Interviewer: A phenylalanine just past a short hydrophobic strand marks this site on a PAAR domain-containing protein from Betaproteobacteria. The binder is a nanobody, numbered sequentially rather than by an antibody scheme.

The target is: MAQRPVIRKGDTTSHGGVVVTGDETVVIFGQPMARVGDQVTCPRCNGTHVIVEGIETTGSDRKTALEGMKTSCGATLIASQRFYQLG

The starting nanobody is: QVQLQESGGGLVQAGGSLRLSCAASGGTSSLYIMGWFRQAPGKEREFVAASTWNGIVEYYADSVRGRFTISRDNAKNTVYLEMNSLKPEDTAVYYCAADRRDGLGARRSSWYSFWGQGTQVTVSS

Modelled complex:
């Protein structure tokens, strides 16, 4: 399986949104790792949005979000770092 | 054979700071993860923090996030734990640990193959 960069708080979406929460106990290059259920803004879509896809890891209590995964409004996540990848 | 040596423990007033160090020697080129656990009297050993060899990923226990910072100097084969805003509840023997496998089990003591002897940290109220 191809590895993909891990998403962090502060990363953007294909709709121009921003991931605004993350797991403060797992820090990647100074930013909290993003998980399923973390909050995402969206300038195109009304309402509250969250990350809905992830992979199982042993480092967190929720699934870890990777680049290309989806938010609840259908946006895709875009990573700002490419050194730490999972798959 | 990998050996881990902790230093920097001691007595400190609540609200104070300490920096723990753990130097690794003996076959260290393949260590992937290094970290810290602690054990207070009458309690189970608990995870504190861990760092991957490249320093990119840092793991923290919820009880220490925002107060403790882990860092790593691979040139010296040393991991550090900067402890700020110390509380009496942080009083424990702090153990350095390391392993060659990836960091998937970083929070579990059973993941780590190599351990130091421990250093006492005492936070007075």
């Amino acid at each position: 399986m191809a590895q993909r960069p891990v998403i962090r708080k502060g990363d953007t979406t294909s709709h121009g949104g921003v991931v605004v929460t993350g797991d403060e106990t797992v820090v990647i290059f100074g930013q909290p790792m993003a998980r399923v259920g973390d909050q995402v803004t969206c300038p195109r879509c009304n309402g509250t949005h969250v990350i809905v896809e992830g992979i199982e890891t042993t480092g967190s209590d929720r699934k870890t979000a990777l680049e290309g995964m989806k938010t609840s409004c259908g946006a895709t996540l875009i990573a700002s770092q490419r050194f730490y990848q999972l798959g | 054979q990998v050996q881990l040596q902790e230093s920097g423990g001691g007595l400190v007033q609540a609200g104070g700071s300490l920096r723990l160090s753990c130097a690794a020697s003996g076959g260290t080129s393949s260590l992937y993860i290094m970290g810290w656990f602690r054990q207070a009297p009458g309690k189970e050993r608990e995870f504190v923090a861990a760092s991957t060899w490249n320093g990119i990923v840092e793991y923290y226990a919820d009880s220490v996030r925002g107060r403790f910072t882990i860092s790593r100097d691979n040139a010296k084969n040393t991991v550090y734990l900067e402890m700020n805003s110390l509380k009496p509840e942080d009083t424990a023997v702090y153990y350095c640990a390391a392993d060659r496998r990836d960091g998937l089990g970083a929070r579990r003591s059973s993941w780590y193959s190599f351990w130091g002897q421990g250093t006492q940290v005492t936070v007075s109220s």

How do they meet?

Designer: Every structure and outcome here is computed, with no measurement behind it. The binder's CDR2 region runs alongside that strand, with Ile56, Glu58 and framework Tyr60 making backbone-to-backbone hydrogen bonds to target Phe29, Val27 and Thr25, respectively. CDR3 reaches target Thr25, Thr58 and Gly59. Each mutant is compared with the parent, the best design so far.

Interviewer: What do V57I and E58P in CDR2 do, with L104W in CDR3?

Designer: Predicted affinity falls sharply, and no reliable pose emerges. In the parent, Val57 rests against target Ile28 and Tyr84, and the Leu104 backbone bonds to target Thr58. Proline lacks an amide hydrogen, so it may break the pairing of Glu58 with target Val27, though the other mutations could contribute.

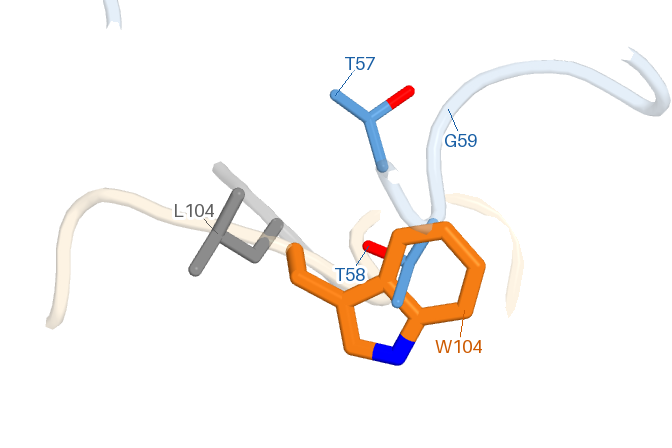
L104W is overlaid on the parent's pose near target Thr57, Thr58 and Gly59, with the old side chain gray, the new one orange and target residues blue. In every panel, a dashed line is a polar contact in that particular model; the description keeps to bonds found in a majority of the models.

Interviewer: And E58P with L104I and R107L?

Designer: This mutant underperforms badly in silico and cannot be placed with confidence. Besides introducing proline, it removes CDR3's Arg107, which hydrogen-bonds to target Thr25 and the backbones of Thr25 and Gly59. A leucine side chain has no donors for such bonds.

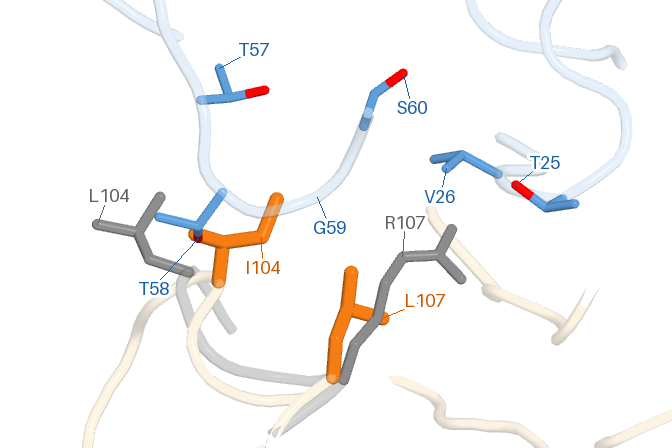
L104I and R107L are overlaid on the parent's pose near target Thr25, Thr58 and Gly59.

Interviewer: What about I56L and E58L, both in CDR2?

Designer: They are predicted to diminish binding. The original residues pair with the backbone of target Phe29 and Val27, and Ile56 also leans on Phe29. Leucine could in principle keep those bonds, and the uncertain pose leaves the loss unexplained.

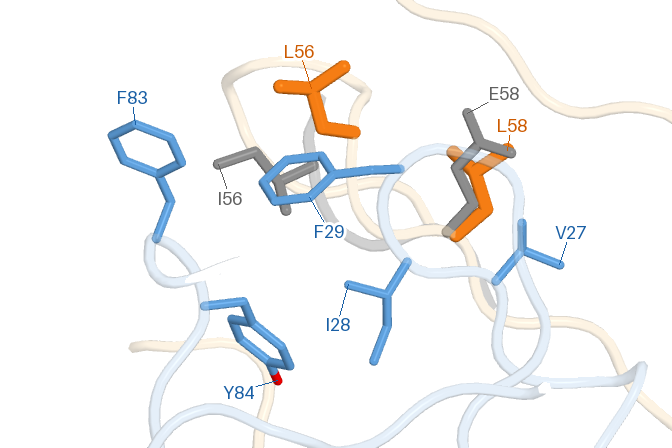
I56L and E58L are shown with target Val27, Ile28 and Phe29.

Interviewer: How do G105P and R107F fare in CDR3?

Designer: The predicted effect is negative, with no dependable pose. Gly105 only grazes target Thr58, but proline restricts the loop's shape, and phenylalanine cannot reproduce arginine's hydrogen bonds to target Thr25 and Gly59. Either could be responsible.

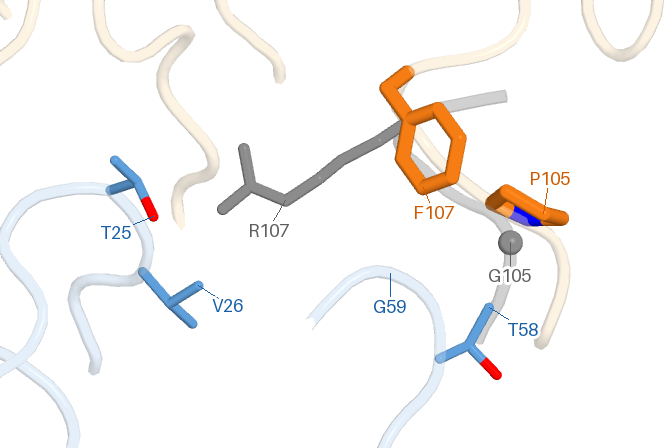
R107F and G105P appear beside target Thr25, Thr58 and Gly59.

Interviewer: What comes of L104Y with G105A?

Designer: Predicted affinity is about level, so the parent stays. Tyr104 lies against target Thr58, replacing the backbone hydrogen bond from Leu104, while Ala105 has no lasting contact. One modest interaction may be compensating for another.

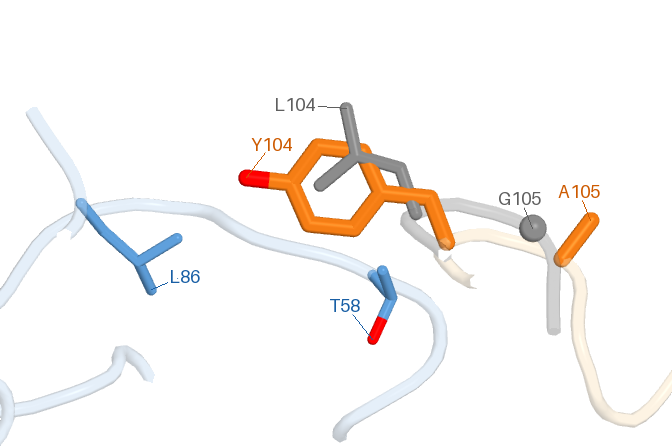
L104Y and G105A are shown with target Thr58 and Leu86.

Interviewer: And V57Y, E58S and R107L together?

Designer: They are predicted to destabilize the complex severely, leaving its geometry unresolved. Tyrosine may be too bulky where Val57 meets target Ile28 and Tyr84, serine favors strands only weakly, and leucine again removes arginine's donors. These effects cannot be separated.

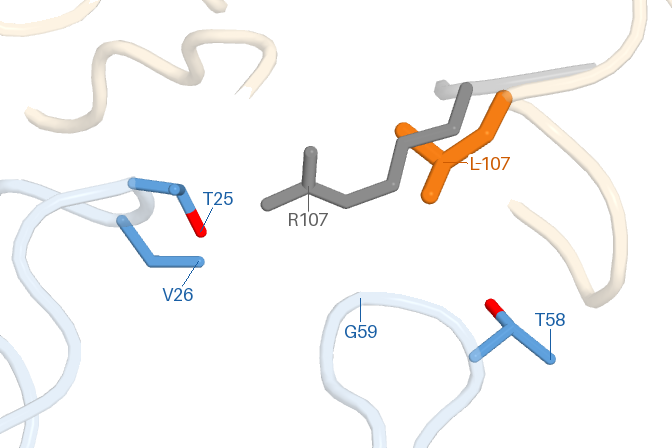
R107L is overlaid on the parent's pose near target Thr25, Val26 and Gly59.

Interviewer: What about L31I in CDR1, with G105F and W111D in CDR3?

Designer: This mutant outperforms in silico and becomes the parent. Phe105 settles against target Thr58, offering a ring where glycine has no side chain. Positions 31 and 111 make no stable target contact before or after, but could act indirectly, so the ring cannot take sole credit.

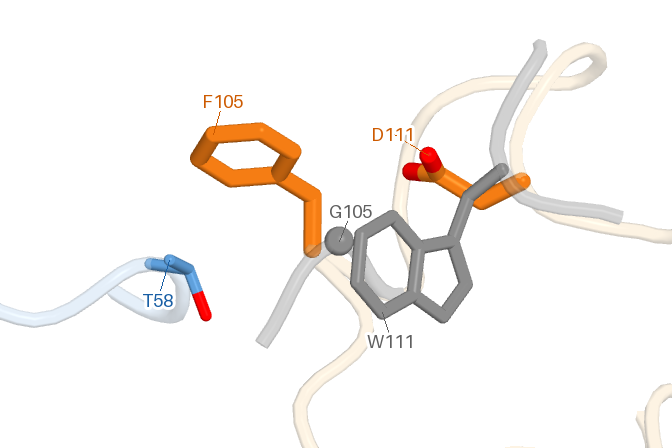
G105F and W111D are shown with target Thr58.

Interviewer: From that parent, what do Y59P and F105H do?

Designer: Predicted affinity falls steeply, and the pose is unreliable. The parent's Tyr59 covers target Val26, between binder residues that pair with the target backbone. Proline plausibly distorts that stretch, while histidine puts a more polar ring at the position facing target Thr58.

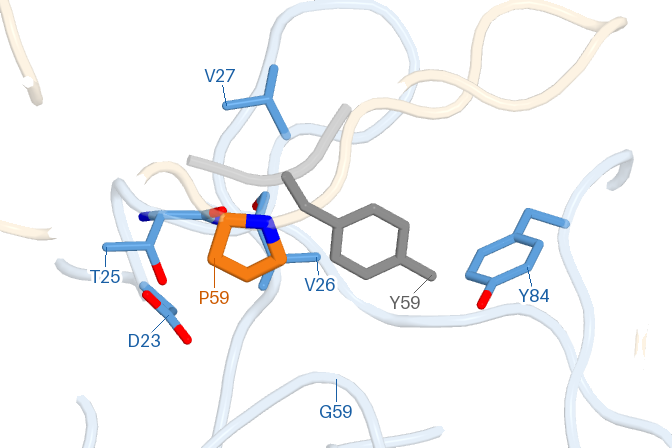
Y59P is overlaid on the parent's pose near target Thr25, Val26 and Val27.

Interviewer: And V57P, Y59P and R107F?

Designer: The predicted effect is strongly negative. Without a trustworthy pose I can only infer the cause: prolines probably disrupt the segment facing target Val26, Ile28 and Tyr84, and phenylalanine gives up arginine's bonds to target Thr25.

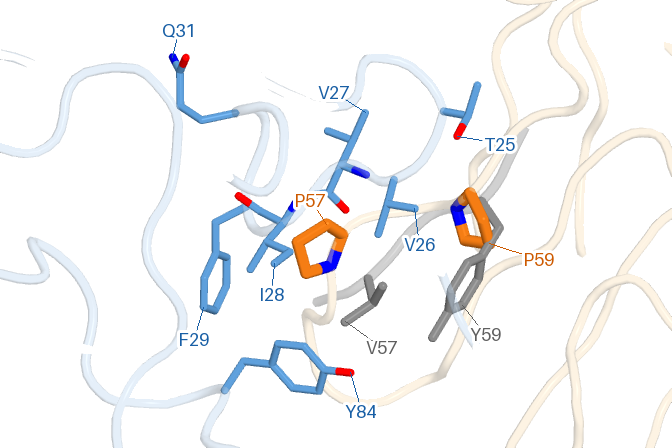
V57P and Y59P are overlaid on the parent's pose along target Val26, Val27, Ile28 and Tyr84.

Interviewer: How about I56L, Y59R and F105I?

Designer: The predicted effect is neutral, and the parent is retained. Leu56 keeps its backbone bond and contact with target Phe29 but loses the parent's contact with Tyr84. Arg59 still covers target Val26 and adds a bond to the Gly59 backbone. Ile105 leaves target Thr58, while binder Leu104 meets target Thr57. Binder Tyr60 no longer rests on target Val27, and Arg107 loses its bonds to target Thr25, so gains and losses may cancel.

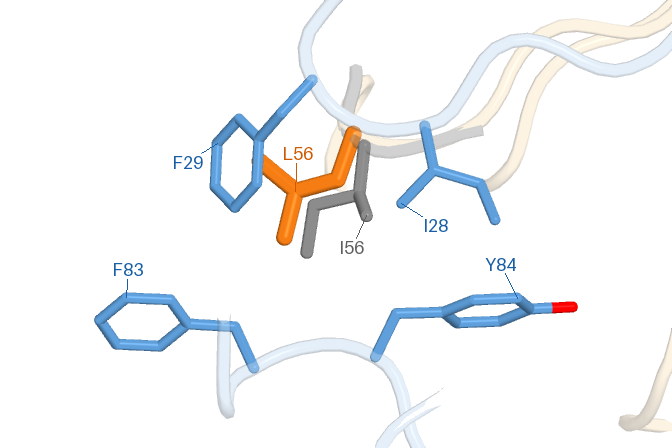
I56L appears with target Ile28, Phe29, Phe83 and Tyr84.

Interviewer: What happens with T52S, W53H and V57I in CDR2?

Designer: They are predicted to boost binding, and all carry forward. His53 brushes target Phe83 and Tyr84, whereas Trp53 has no persistent contact, so the smaller ring may fit better beside these aromatics. Ile57 keeps target Tyr84 but loses Ile28, and position 52 stays out of contact. No single contribution is isolated.

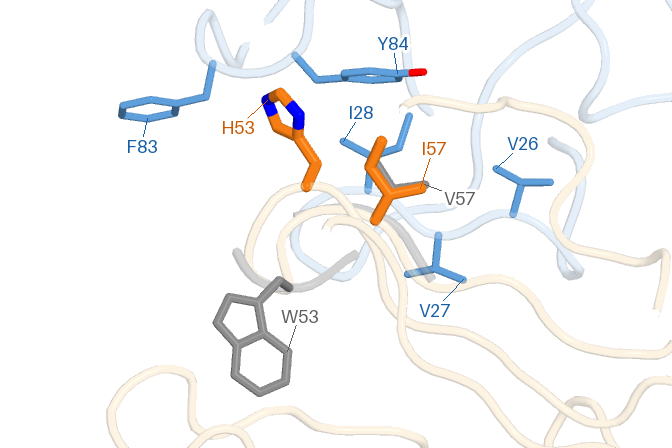
V57I and W53H are shown with target Ile28, Phe83 and Tyr84.

Interviewer: And I57V with F105N?

Designer: Predicted affinity rises, making this the parent. Val57 regains target Ile28 while keeping Tyr84, which suggests that valine suits this hydrophobic spot. Asn105 sits against target Thr58 as phenylalanine does, so that contact needs no aromatic ring. Either mutation may supply the gain.

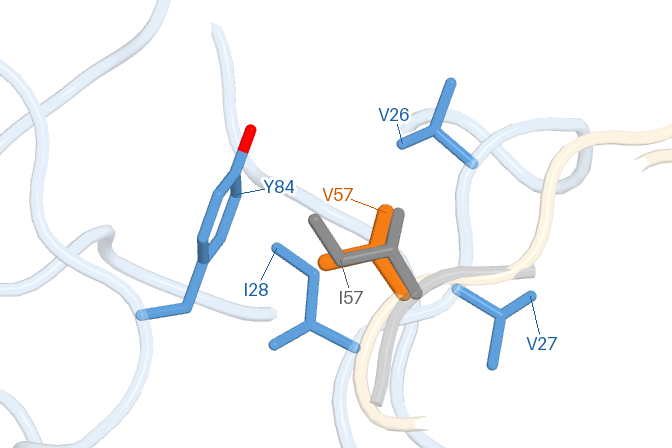
I57V appears with target Val26, Val27, Ile28 and Tyr84.

Interviewer: What do Y59I, L104M and R107K give?

Designer: A mutant that underperforms heavily in silico. Ile59 still meets target Val26, Met104 skims target Thr58 like leucine, and framework Arg65 gains contact with target Thr25. The visible loss is at 107, where lysine only brushes target Thr25 and Gly59. It keeps the charge, so arginine's branched hydrogen-bonding group may be what matters.

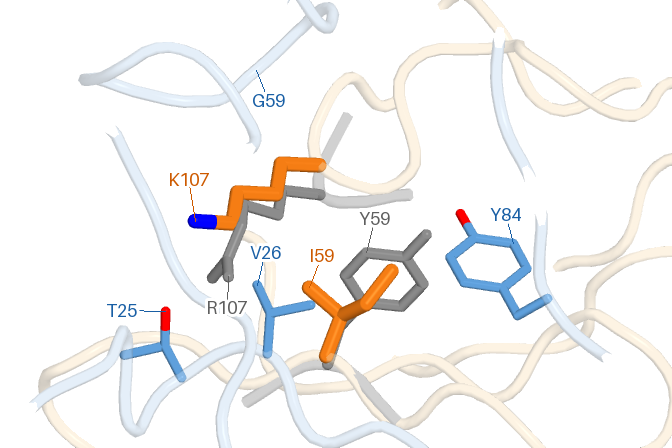
R107K and Y59I are shown with target Thr25, Val26 and Gly59.

Interviewer: How about H53F, E58V and G103S?

Designer: They are predicted to diminish binding greatly. His53 rests against target Tyr84 in this parent, and Phe53 loses that contact. Val58 preserves the backbone bond to target Val27 and even adds packing there, while Ser103 grazes target Thr58 like glycine. Losing histidine is a plausible cause, though an unproven one.

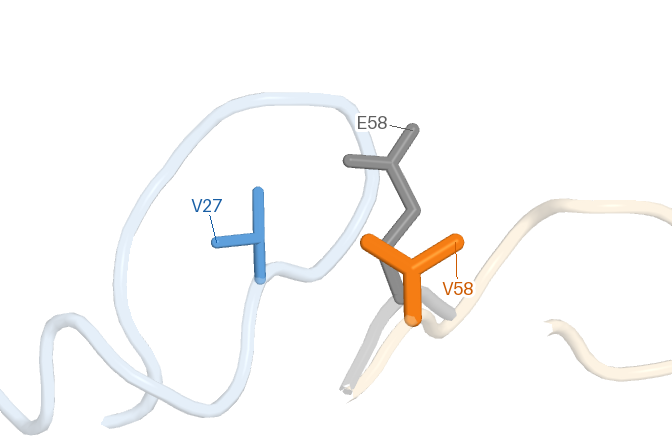
E58V is shown beside target Val27.

Interviewer: And R107D with S109E in CDR3?

Designer: Predicted affinity falls a long way. Asp107 is short and negatively charged, and it loses arginine's bonds to target Thr25, probably because it cannot donate to a backbone carbonyl. Position 109 has no regular target contact as either residue.

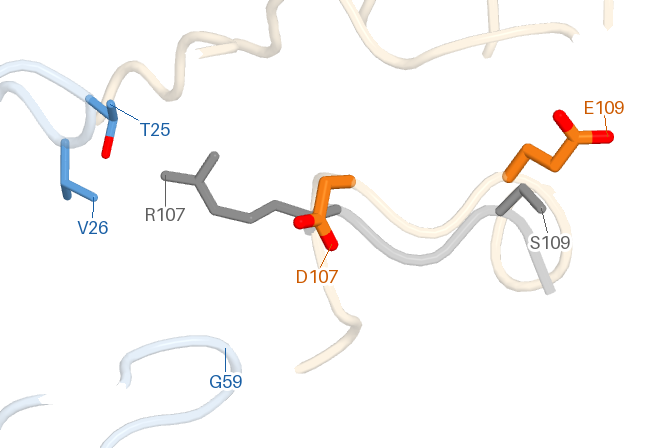
R107D and S109E appear with target Thr25, Val26 and Gly59.

Interviewer: What about G103S and N105H?

Designer: Predicted binding is essentially unchanged, so neither is kept. His105 stays against target Thr58 and bonds to its backbone, Arg107 gains a bond to the backbone of target Gly59, and position 103 loses its faint contact. Extra hydrogen bonds need not help, perhaps because they replace bonds to water.

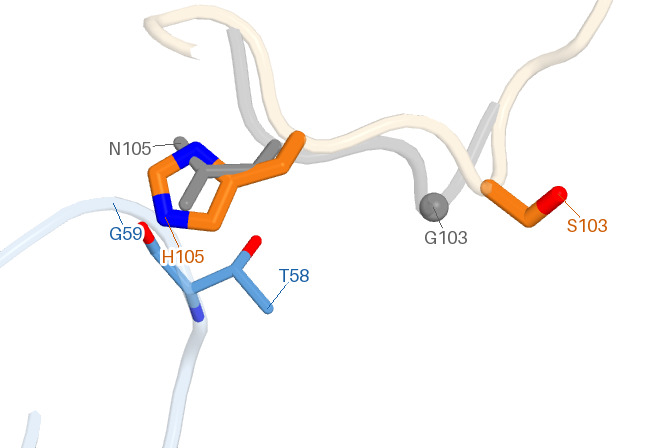
N105H and G103S are shown with target Thr58 and Gly59.

Interviewer: What follows from H53W and D111W, which restore the starting residues?

Designer: They are predicted to destabilize the complex markedly. Trp53 loses histidine's contact with target Tyr84, echoing the result with phenylalanine. Position 111 remains off the interface, although an indirect effect on CDR3 is possible.

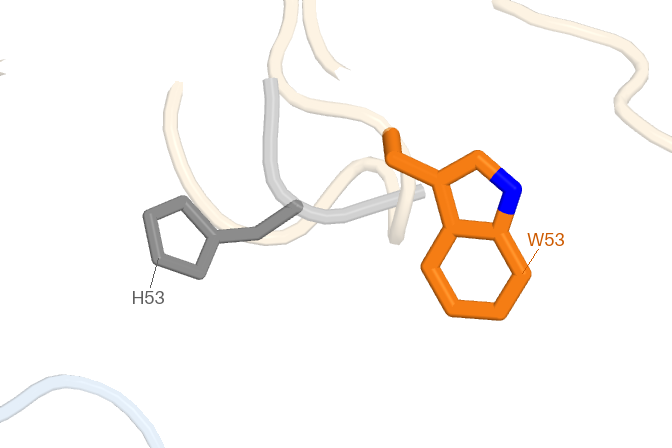
H53W is shown with the parent overlaid on the mutant's pose and no target residue near enough to draw.

Interviewer: And G103A, L104Q and R107M?

Designer: The predicted effect is negative and large. Ala103 loses a glancing contact with target Thr58, while the Gln104 backbone gains a bond to it. Met107 merely skims target Thr25, which suggests that a long side chain without hydrogen-bond donors is insufficient.

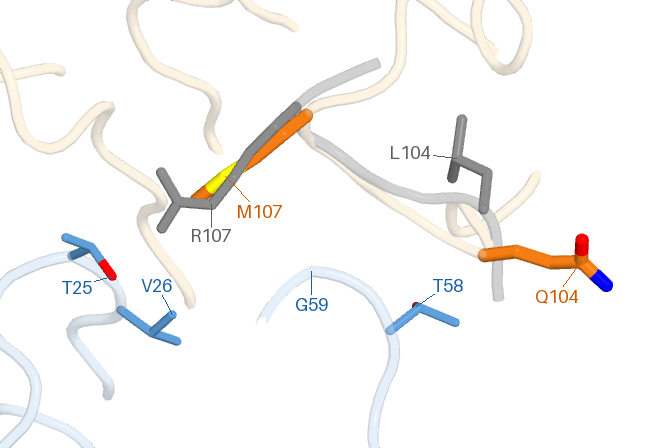
R107M and L104Q appear with target Thr25, Thr58 and Gly59.

Interviewer: Which design comes out best overall?

Designer: The parent produced by I57V and F105N, which far outperforms the start in silico and has a confidently predicted interface. It carries L31I, T52S, W53H, G105N and W111D, with position 57 back at valine.

Its sequence is: QVQLQESGGGLVQAGGSLRLSCAASGGTSSIYIMGWFRQAPGKEREFVAASSHNGIVEYYADSVRGRFTISRDNAKNTVYLEMNSLKPEDTAVYYCAADRRDGLNARRSSDYSFWGQGTQVTVSS

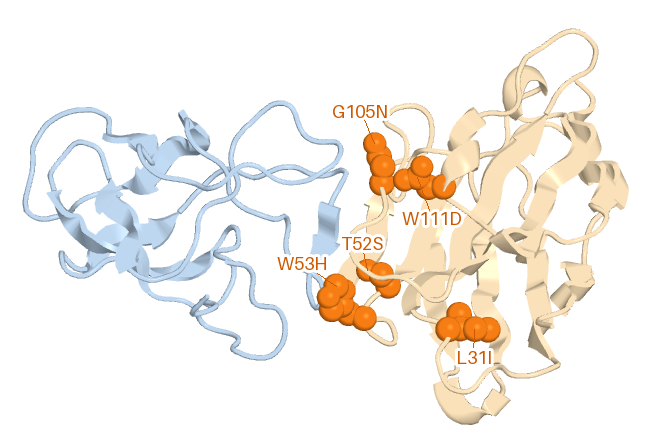
The final complex has the target in pale blue and the binder in pale orange, with side chains that differ from the start as orange spheres.

Interviewer: So what does this target want from a binder?

Designer: The predictions favor an extended segment in which binder Ile56, Glu58 and Tyr60 pair with the backbone of target Phe29, Val27 and Thr25. Around it they favor hydrophobic cover: Ile56 on target Phe29, compact Val57 against Ile28 and Tyr84, Tyr59 over Val26, and Tyr60 on Val27. Framework Arg65 adds contact with target Glu24.

On the flanks, they favor histidine at binder position 53 against target Tyr84, and arginine at 107 donating hydrogen bonds to target Thr25. Position 105 looks more tolerant, since asparagine, histidine and phenylalanine all reach target Thr58.

They argue against proline at binder positions 57 to 59, larger aromatics at 53, and replacing Glu58 or Arg107. Every mutant that replaces Arg107 underperforms in silico, although one carrying Arg59 loses the Arg107 bonds at no net cost. Because the mutations always come in groups, each of these preferences remains an inference.